Nanobody swaps at the helical face of ribosome-binding factor A

The target is a bacterial ribosome-binding factor A, possibly one domain of it, and the binder is a nanobody of 126 residues. Both chains are numbered sequentially as shown, not by an antibody scheme.

Target sequence: MSARRAERVGEALREALAELLLREVKDPRVNSVTITSVRVTNDLGTAWVRFRCFGDNAAQERCLAGLRSAQRFLRGQLLRKLDLRRTPQLVFEIDHTLPEMERLSRALRDVTPED
Starting binder sequence: QVQLQESGGGLVMTGGSLRLSCAVSGRTDSIYAIAWFRQAPGKEREFVSGMSWIIGFTYSADSVKDRFTISRDKTKNTVYLQMNSLKPEDTAVYYCAAQLGFKPISRRSAEAYDYWGQGTQVTVSS

The structures and binding outcomes below all come from computation; none has been measured at the bench.

The site on the target is mostly helical. Arg5, Arg8, Val9, Glu11, Ala12, Leu13, Glu15, Ala16, Glu19, Leu20, Arg23 and Lys81 sit in helices, and Leu82, Asp83 and Leu84 in a loop. It therefore offers greasy patches, acidic side chains and basic side chains close together. Each variant below is one swap in the binder, compared with the parent sequence, meaning the best design so far.

1. The first variant is Phe57Ile, in CDR2 of the starting binder. The model gives no trustworthy placement of the parent on the target, so what Phe57 touches is unknown. As for Phe57Ile, the binder ends up with worse predicted binding, and the starting sequence remains the parent. The variant has no reliable placement either, so contacts cannot explain the result. One possible reason is the loss of the aromatic ring, since isoleucine is greasy but smaller and not flat.

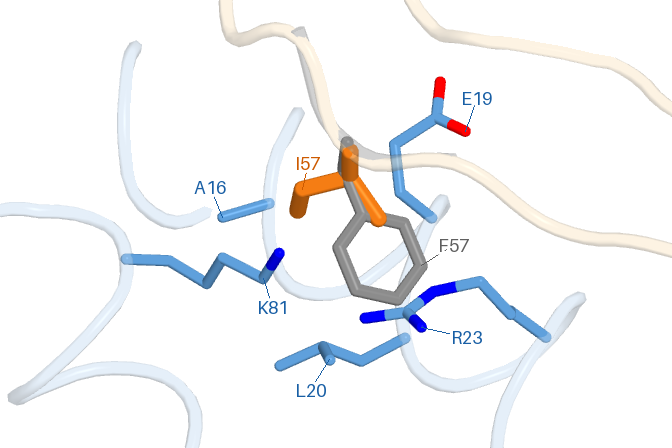
Phe57Ile, with the old side chain in gray, the new one in orange and target residues including Ala16, Glu19, Leu20 and Lys81 in blue; the old binder is laid onto the new pose. Only one of the repeated predictions is pictured each time, with dashes for its possible hydrogen bonds; the description keeps to bonds found in a majority of the models.

2. The next variant is Ile54Thr, also in CDR2. The contacts of Ile54 in the parent are equally unresolved. If Ile54Thr goes ahead, the parent sequence is predicted to be the better binder of the target, so Ile54 stays. Thr54 has no dependable contacts to report. Threonine is close to isoleucine in size but carries a polar hydroxyl, so a likely reason is that this position prefers a fully nonpolar side chain.

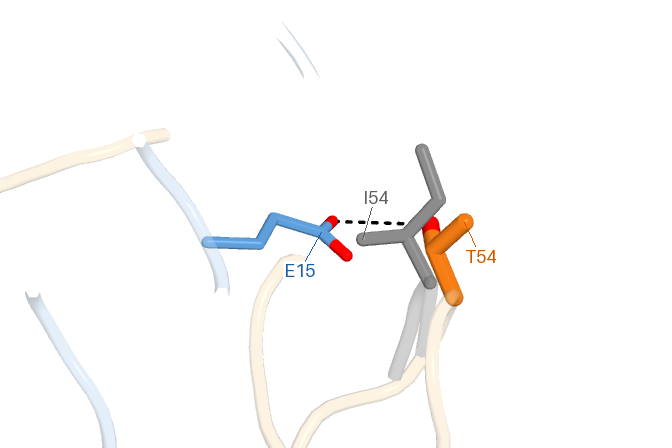
Ile54Thr, with the old binder laid onto the new pose and Glu15 of the target drawn.

3. Tyr59Arg replaces a tyrosine near the end of CDR2. What Tyr59 touches in the parent cannot be read with confidence. With Tyr59Arg, the predicted association of this binder with the target seems to deteriorate, and Tyr59 is kept. The arginine gains no contact that can be trusted. The swap removes an aromatic ring and a hydroxyl and adds a positive charge; losing the tyrosine's mixed character is the likelier cost, though the contacts cannot confirm it.

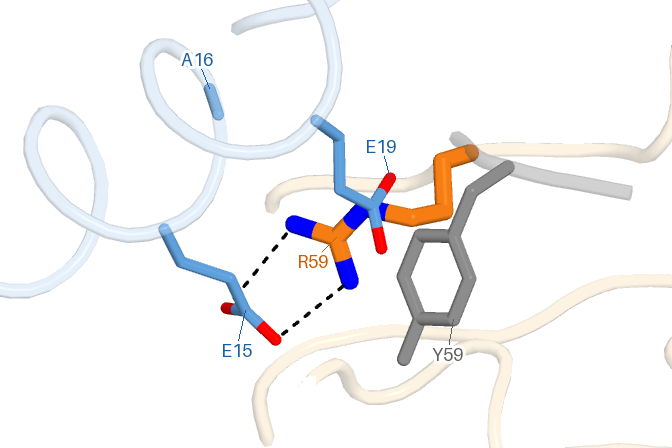
Tyr59Arg in close-up, with Glu15, Ala16 and Glu19 of the target.

4. Phe57Met returns to position 57 with a long, flexible, greasy side chain. The parent is still the starting sequence, so the contacts of Phe57 remain unresolved. After Phe57Met, the binder will show a predicted loss in affinity relative to the parent sequence, which is unchanged. Met57 has no clear contacts. Methionine, like isoleucine, is nonpolar but lacks a ring, so greasiness alone is probably not enough here.

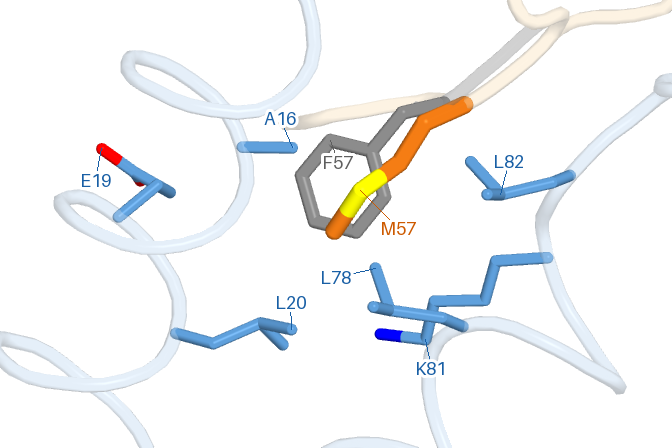
Phe57Met in close-up, with Ala16, Glu19, Leu20, Lys81 and Leu82 among the target residues drawn.

5. Phe102Ser moves to CDR3 and exchanges a large aromatic side chain for a small polar one. The parent's placement is still uncertain, so no contact can be assigned to Phe102. Our model suggests that Phe102Ser enhances recognition of the target, and Ser102 is carried forward. The complex now has a placement worth reading, in which Ser102 lies only lightly against the target's Glu11 and Glu15. A small polar residue plausibly suits these acidic neighbours better than a bulky greasy one, but such light contact does not fully account for the gain.

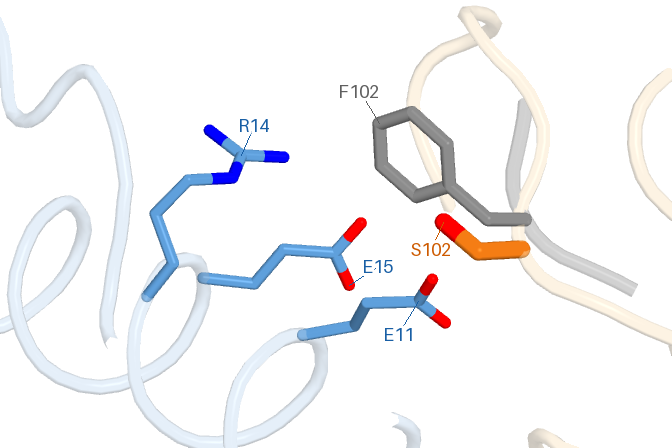
Phe102Ser in close-up, with Glu11, Arg14 and Glu15 of the target.

6. Phe57Trp tests a larger aromatic residue in CDR2. In the parent, which now carries Ser102, Phe57 packs against the target's Ala16, Glu19, Leu20, Lys81 and Leu82. As for Phe57Trp, the binder ends up binding far worse by prediction, and Phe57 stays. The model no longer finds a reliable placement, so no contacts can be credited to Trp57. Tryptophan keeps the aromatic character but is bulkier, so the likely problem is size.

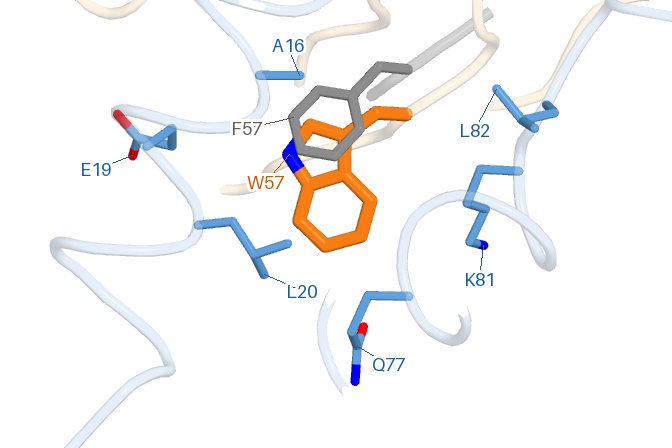
Phe57Trp in close-up, with Ala16, Glu19, Leu20, Lys81 and Leu82 among the target residues drawn.

7. Arg107Ile is a swap in CDR3. In the parent, Arg107 packs against the target's Glu15 and forms a salt bridge with it. If Arg107Ile goes ahead, the parent sequence is predicted to be much the better binder of the target, and Arg107 is retained. The variant's placement is not dependable, so Ile107 has no contacts to describe. Isoleucine has no charge to offer Glu15, and the lost salt bridge is the likely reason.

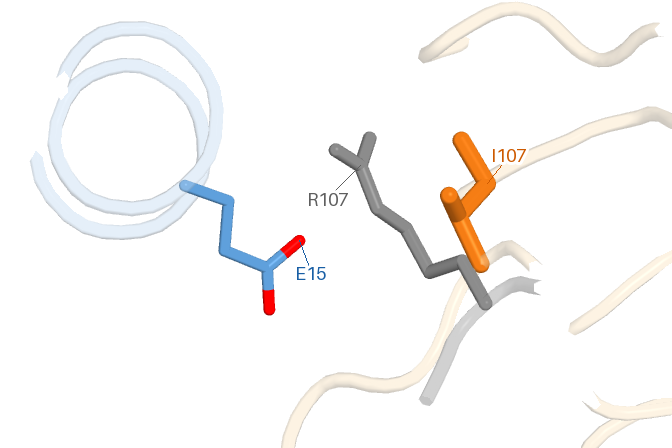
Arg107Ile, with the variant laid onto the parent's pose and Glu15 of the target drawn.

8. Ile55Leu changes the shape of a greasy side chain in CDR2 without changing its polarity. Ile55 packs against the target's Val9, Ala12, Leu13, Leu82 and Leu84, and its backbone hydrogen-bonds with the backbone of Asp83. With Ile55Leu, the predicted association of this binder with the target seems to deteriorate sharply, and Ile55 remains. No reliable contacts survive for Leu55. Because leucine is equally nonpolar and similar in size, the different branching of the side chain may be what matters.

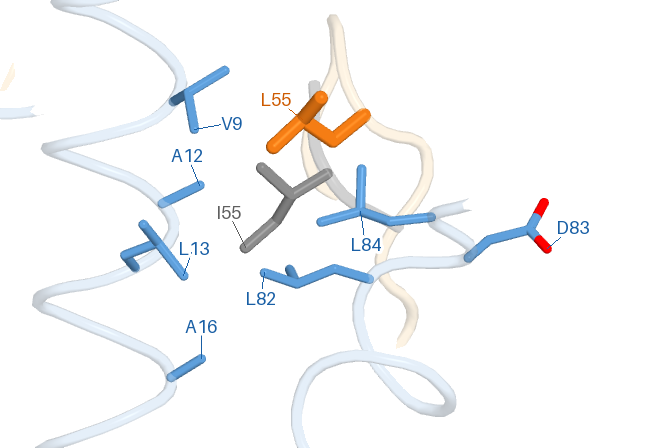
Ile55Leu in close-up, with Val9, Ala12, Leu13, Leu82, Asp83 and Leu84 among the target residues drawn.

9. Ile55Lys puts a positive charge at the same position. The parent is unchanged, so Ile55 still has its greasy neighbours and its backbone bond with Asp83. After Ile55Lys, the binder will show a large predicted loss in affinity relative to the parent sequence, which stands. Lys55 has no trustworthy contacts. A charged side chain is a poor match for a pocket lined by valine, alanine and leucine, and that is the likely reason.

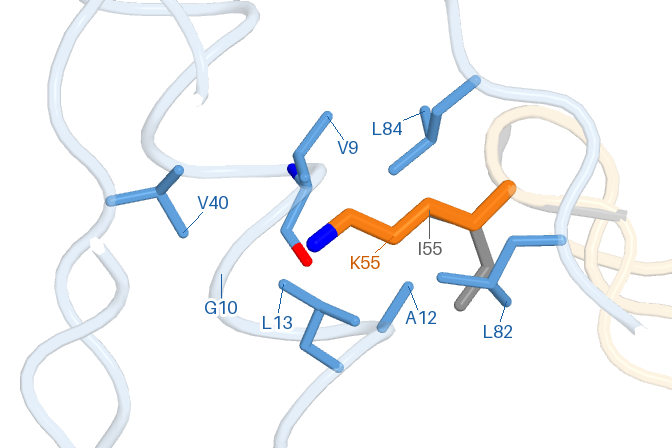
Ile55Lys, with the variant laid onto the parent's pose and target residues including Val9, Ala12, Leu13, Leu82 and Leu84.

10. Gly56Asp adds a side chain where CDR2 has none. In the parent, Gly56 makes only slight contact with the target's Lys81 and Asp83. Our model suggests that Gly56Asp hinders recognition of the target, and Gly56 is kept. The variant's contacts cannot be resolved. Aspartate could attract Lys81 but repel Asp83, so charge alone gives no clear answer; added bulk at a close approach is a possible cause.

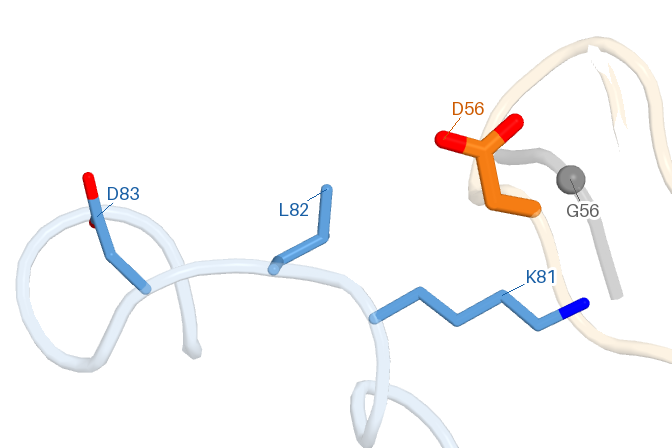
Gly56Asp in close-up, with Lys81, Leu82 and Asp83 of the target.

11. Ile55Tyr brings a large aromatic residue to position 55. Ile55 in the parent still packs among Val9, Ala12, Leu13, Leu82 and Leu84 of the target and keeps its backbone bond with Asp83. As for Ile55Tyr, the binder ends up binding far worse by prediction, and the parent does not change. Tyr55 cannot be placed with confidence. Tyrosine is much larger than isoleucine and carries a hydroxyl, so it is probably too big, too polar or both for this pocket.

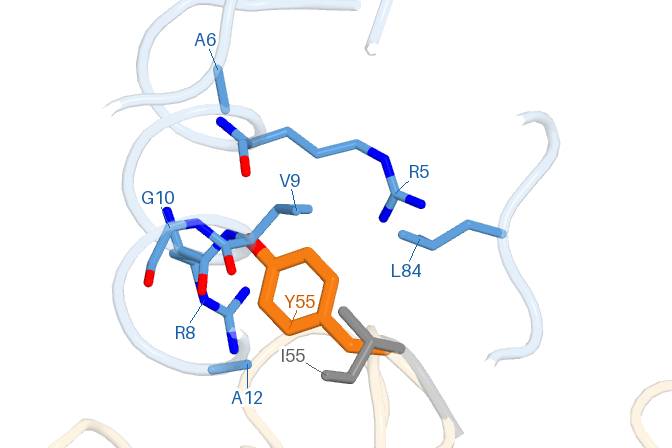
Ile55Tyr, with the variant laid onto the parent's pose and Arg5, Arg8, Val9, Ala12 and Leu84 among the target residues drawn.

12. Ile31Lys is a swap in CDR1. In the parent, Ile31 only grazes the target's Arg8. If Ile31Lys goes ahead, the parent sequence is predicted to be much the better binder of the target, so Ile31 stays. There is no dependable placement from which to read contacts for Lys31. Lysine brings a positive charge near the positive Arg8, and repulsion is a plausible reason, although the original contact is small for so large an effect.

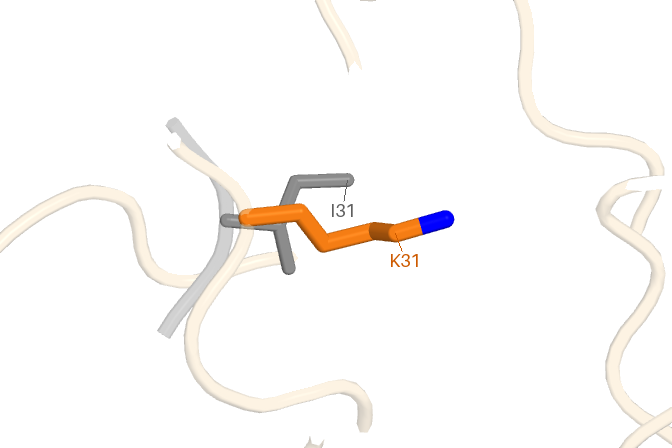
Ile31Lys, with the variant laid onto the parent's pose; no target residue is close enough to be drawn.

13. Arg108Val removes a charge in CDR3. Arg108 forms a salt bridge with the target's Glu19, while also lying near Arg23, which has the same charge. With Arg108Val, the predicted association of this binder with the target seems to deteriorate greatly, and Arg108 is retained. Val108 has no contacts that can be relied on. Valine escapes the tension with Arg23 but cannot pair with Glu19, and the lost pairing probably weighs more.

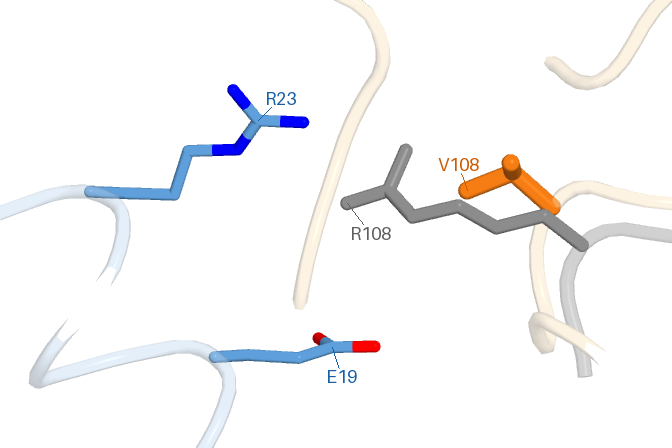
Arg108Val in close-up, with Glu19 and Arg23 of the target.

14. Arg107Lys exchanges one positive side chain in CDR3 for another. In the parent, Arg107 packs against the target's Glu15 and forms a salt bridge with it. After Arg107Lys, the binder will show a predicted gain in affinity over the parent sequence, and Lys107 joins Ser102 in the new parent. Lys107 keeps the salt bridge with Glu15 but not the packing. The retained charge likely explains why lysine is accepted; the contacts do not show why it should outdo arginine.

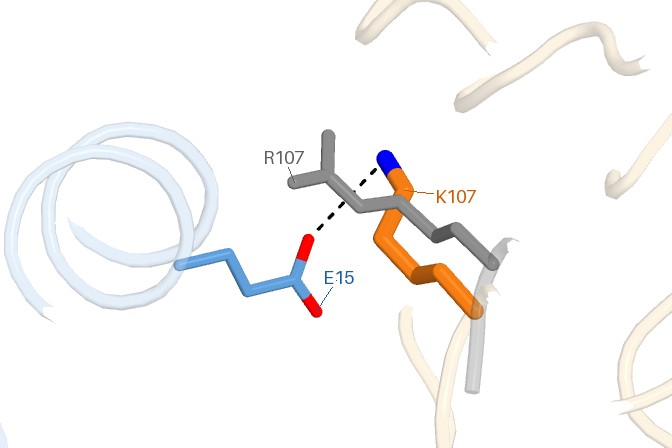
Arg107Lys in close-up, with Glu15 of the target.

15. Phe57Trp is tested a second time, now on the parent carrying Ser102 and Lys107. Phe57 still packs against the target's Ala16, Glu19, Leu20, Lys81 and Leu82. Our model suggests that Phe57Trp strongly hinders recognition of the target, and Phe57 stays. Again Trp57 has no reliable contacts. The result matches the earlier one despite the changed CDR3, which fits the inference that tryptophan is too large here.

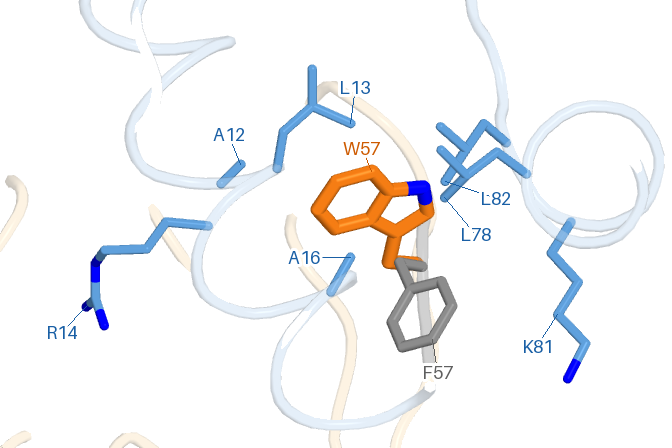
Phe57Trp on the later parent, with the variant laid onto the parent's pose and target residues including Ala16, Lys81 and Leu82.

16. Ile54Leu is a change of shape between two greasy residues in CDR2. In the parent, Ile54 packs against the target's Arg8 and Val9. As for Ile54Leu, the binder ends up with better predicted binding, and Leu54 is carried forward. Leu54 still packs against Arg8 but no longer against Val9, while the binder's Tyr32, in CDR1, gains packing against Ala12. The nonpolar character is preserved, and the new Tyr32 contact may contribute, but the contacts do not settle where the gain arises.

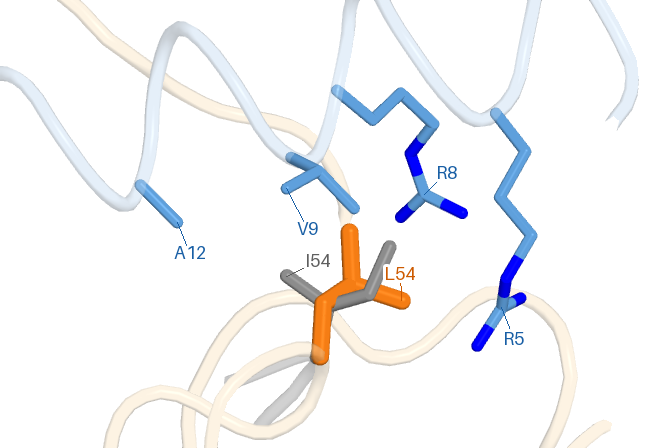
Ile54Leu in close-up, with Arg5, Arg8, Val9 and Ala12 of the target.

17. Ile55Glu places a negative charge at position 55. In the current parent, Ile55 packs against the target's Ala12, Leu13, Leu82 and Leu84, with its backbone bonded to that of Asp83. If Ile55Glu goes ahead, the parent sequence is predicted to be much the better binder of the target, and it is left as it is. Glu55 has no contacts that can be trusted. Burying a charge among greasy residues is costly, which probably accounts for the loss.

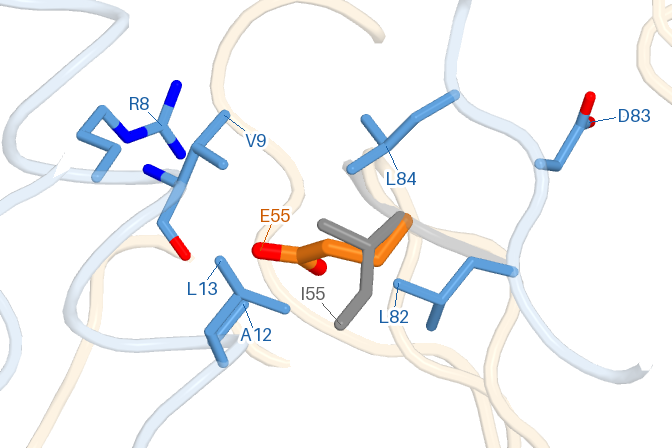
Ile55Glu, with the variant laid onto the parent's pose and Ala12, Leu13, Leu82, Asp83 and Leu84 among the target residues drawn.

18. Ile31Leu keeps position 31 in CDR1 nonpolar. In the parent, Ile31 makes only marginal contact with the target's Arg8. With Ile31Leu, the predicted association of this binder with the target seems to improve, and Leu31 is kept. The backbone of Leu31 now hydrogen-bonds to Arg8. Elsewhere, Ser102 gains a hydrogen bond to Glu11, while Lys107 loses its packing against Glu15. A small shift of the loop could explain these changes, since leucine's side chain adds no polar group of its own.

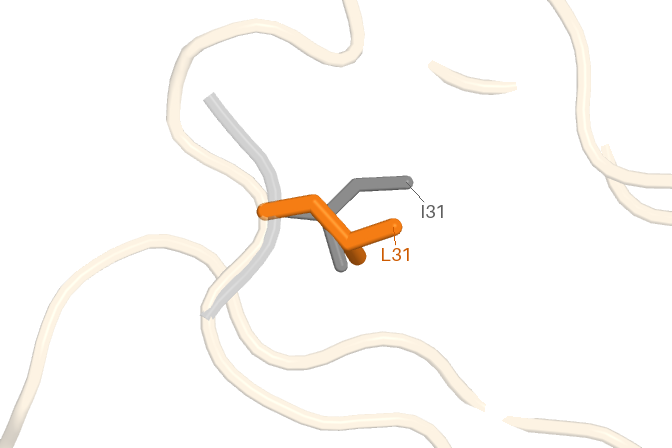
Ile31Leu in close-up; no target residue is close enough to be drawn.

The best design overall is this last one, with Leu31, Leu54, Ser102 and Lys107 in place of the original residues. It is predicted to bind far better than the starting sequence, and its modelled interface is confident.

Final binder sequence: QVQLQESGGGLVMTGGSLRLSCAVSGRTDSLYAIAWFRQAPGKEREFVSGMSWLIGFTYSADSVKDRFTISRDKTKNTVYLQMNSLKPEDTAVYYCAAQLGSKPISKRSAEAYDYWGQGTQVTVSS

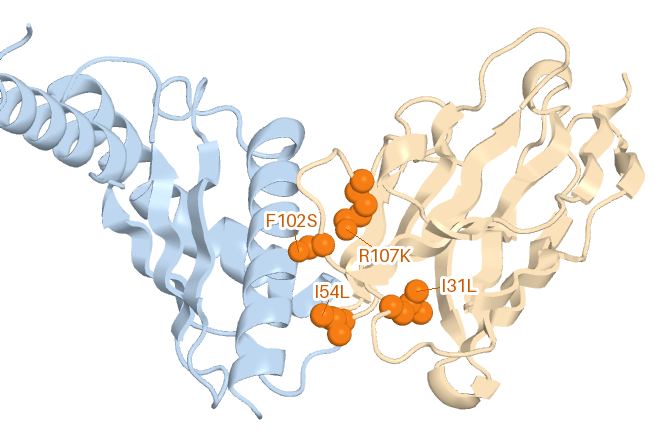
The whole final complex, with the target in pale blue, the binder in pale orange and the side chains that differ from the start as orange spheres.

What the predictions favor for this target is a greasy centre ringed by matched charges. Ile55 is the strictest position: leucine, lysine, tyrosine and glutamate are all predicted to be far worse, so keep isoleucine against Ala12, Leu13, Leu82 and Leu84. Phe57 also looks best left alone. Isoleucine and methionine lack its ring, and tryptophan exceeds its size.

Positions 31 and 54 favor leucine over isoleucine; avoid lysine at 31, near Arg8, and threonine at 54. Keep Gly56 free of an aspartate. Keep Tyr59 rather than arginine: in the final model its side chain hydrogen-bonds to the backbone of Ala16, and it packs against Glu19. Tyr32, never varied here, hydrogen-bonds to Glu15 and to the backbone of Glu11 and Ala12, so it deserves protection.

In CDR3, the acidic side chains of the target call for polar or positive partners. Position 102 favors a small serine near Glu11 over phenylalanine. Position 107 needs a positive charge for Glu15, with lysine preferred to arginine and isoleucine avoided. Arg108 should stay to pair with Glu19, despite the nearby Arg23; valine is a poor substitute. The framework residues Asp62 and Arg72 form salt bridges with Arg23 and Asp83 in the final model. They are untested, but their charges are worth preserving.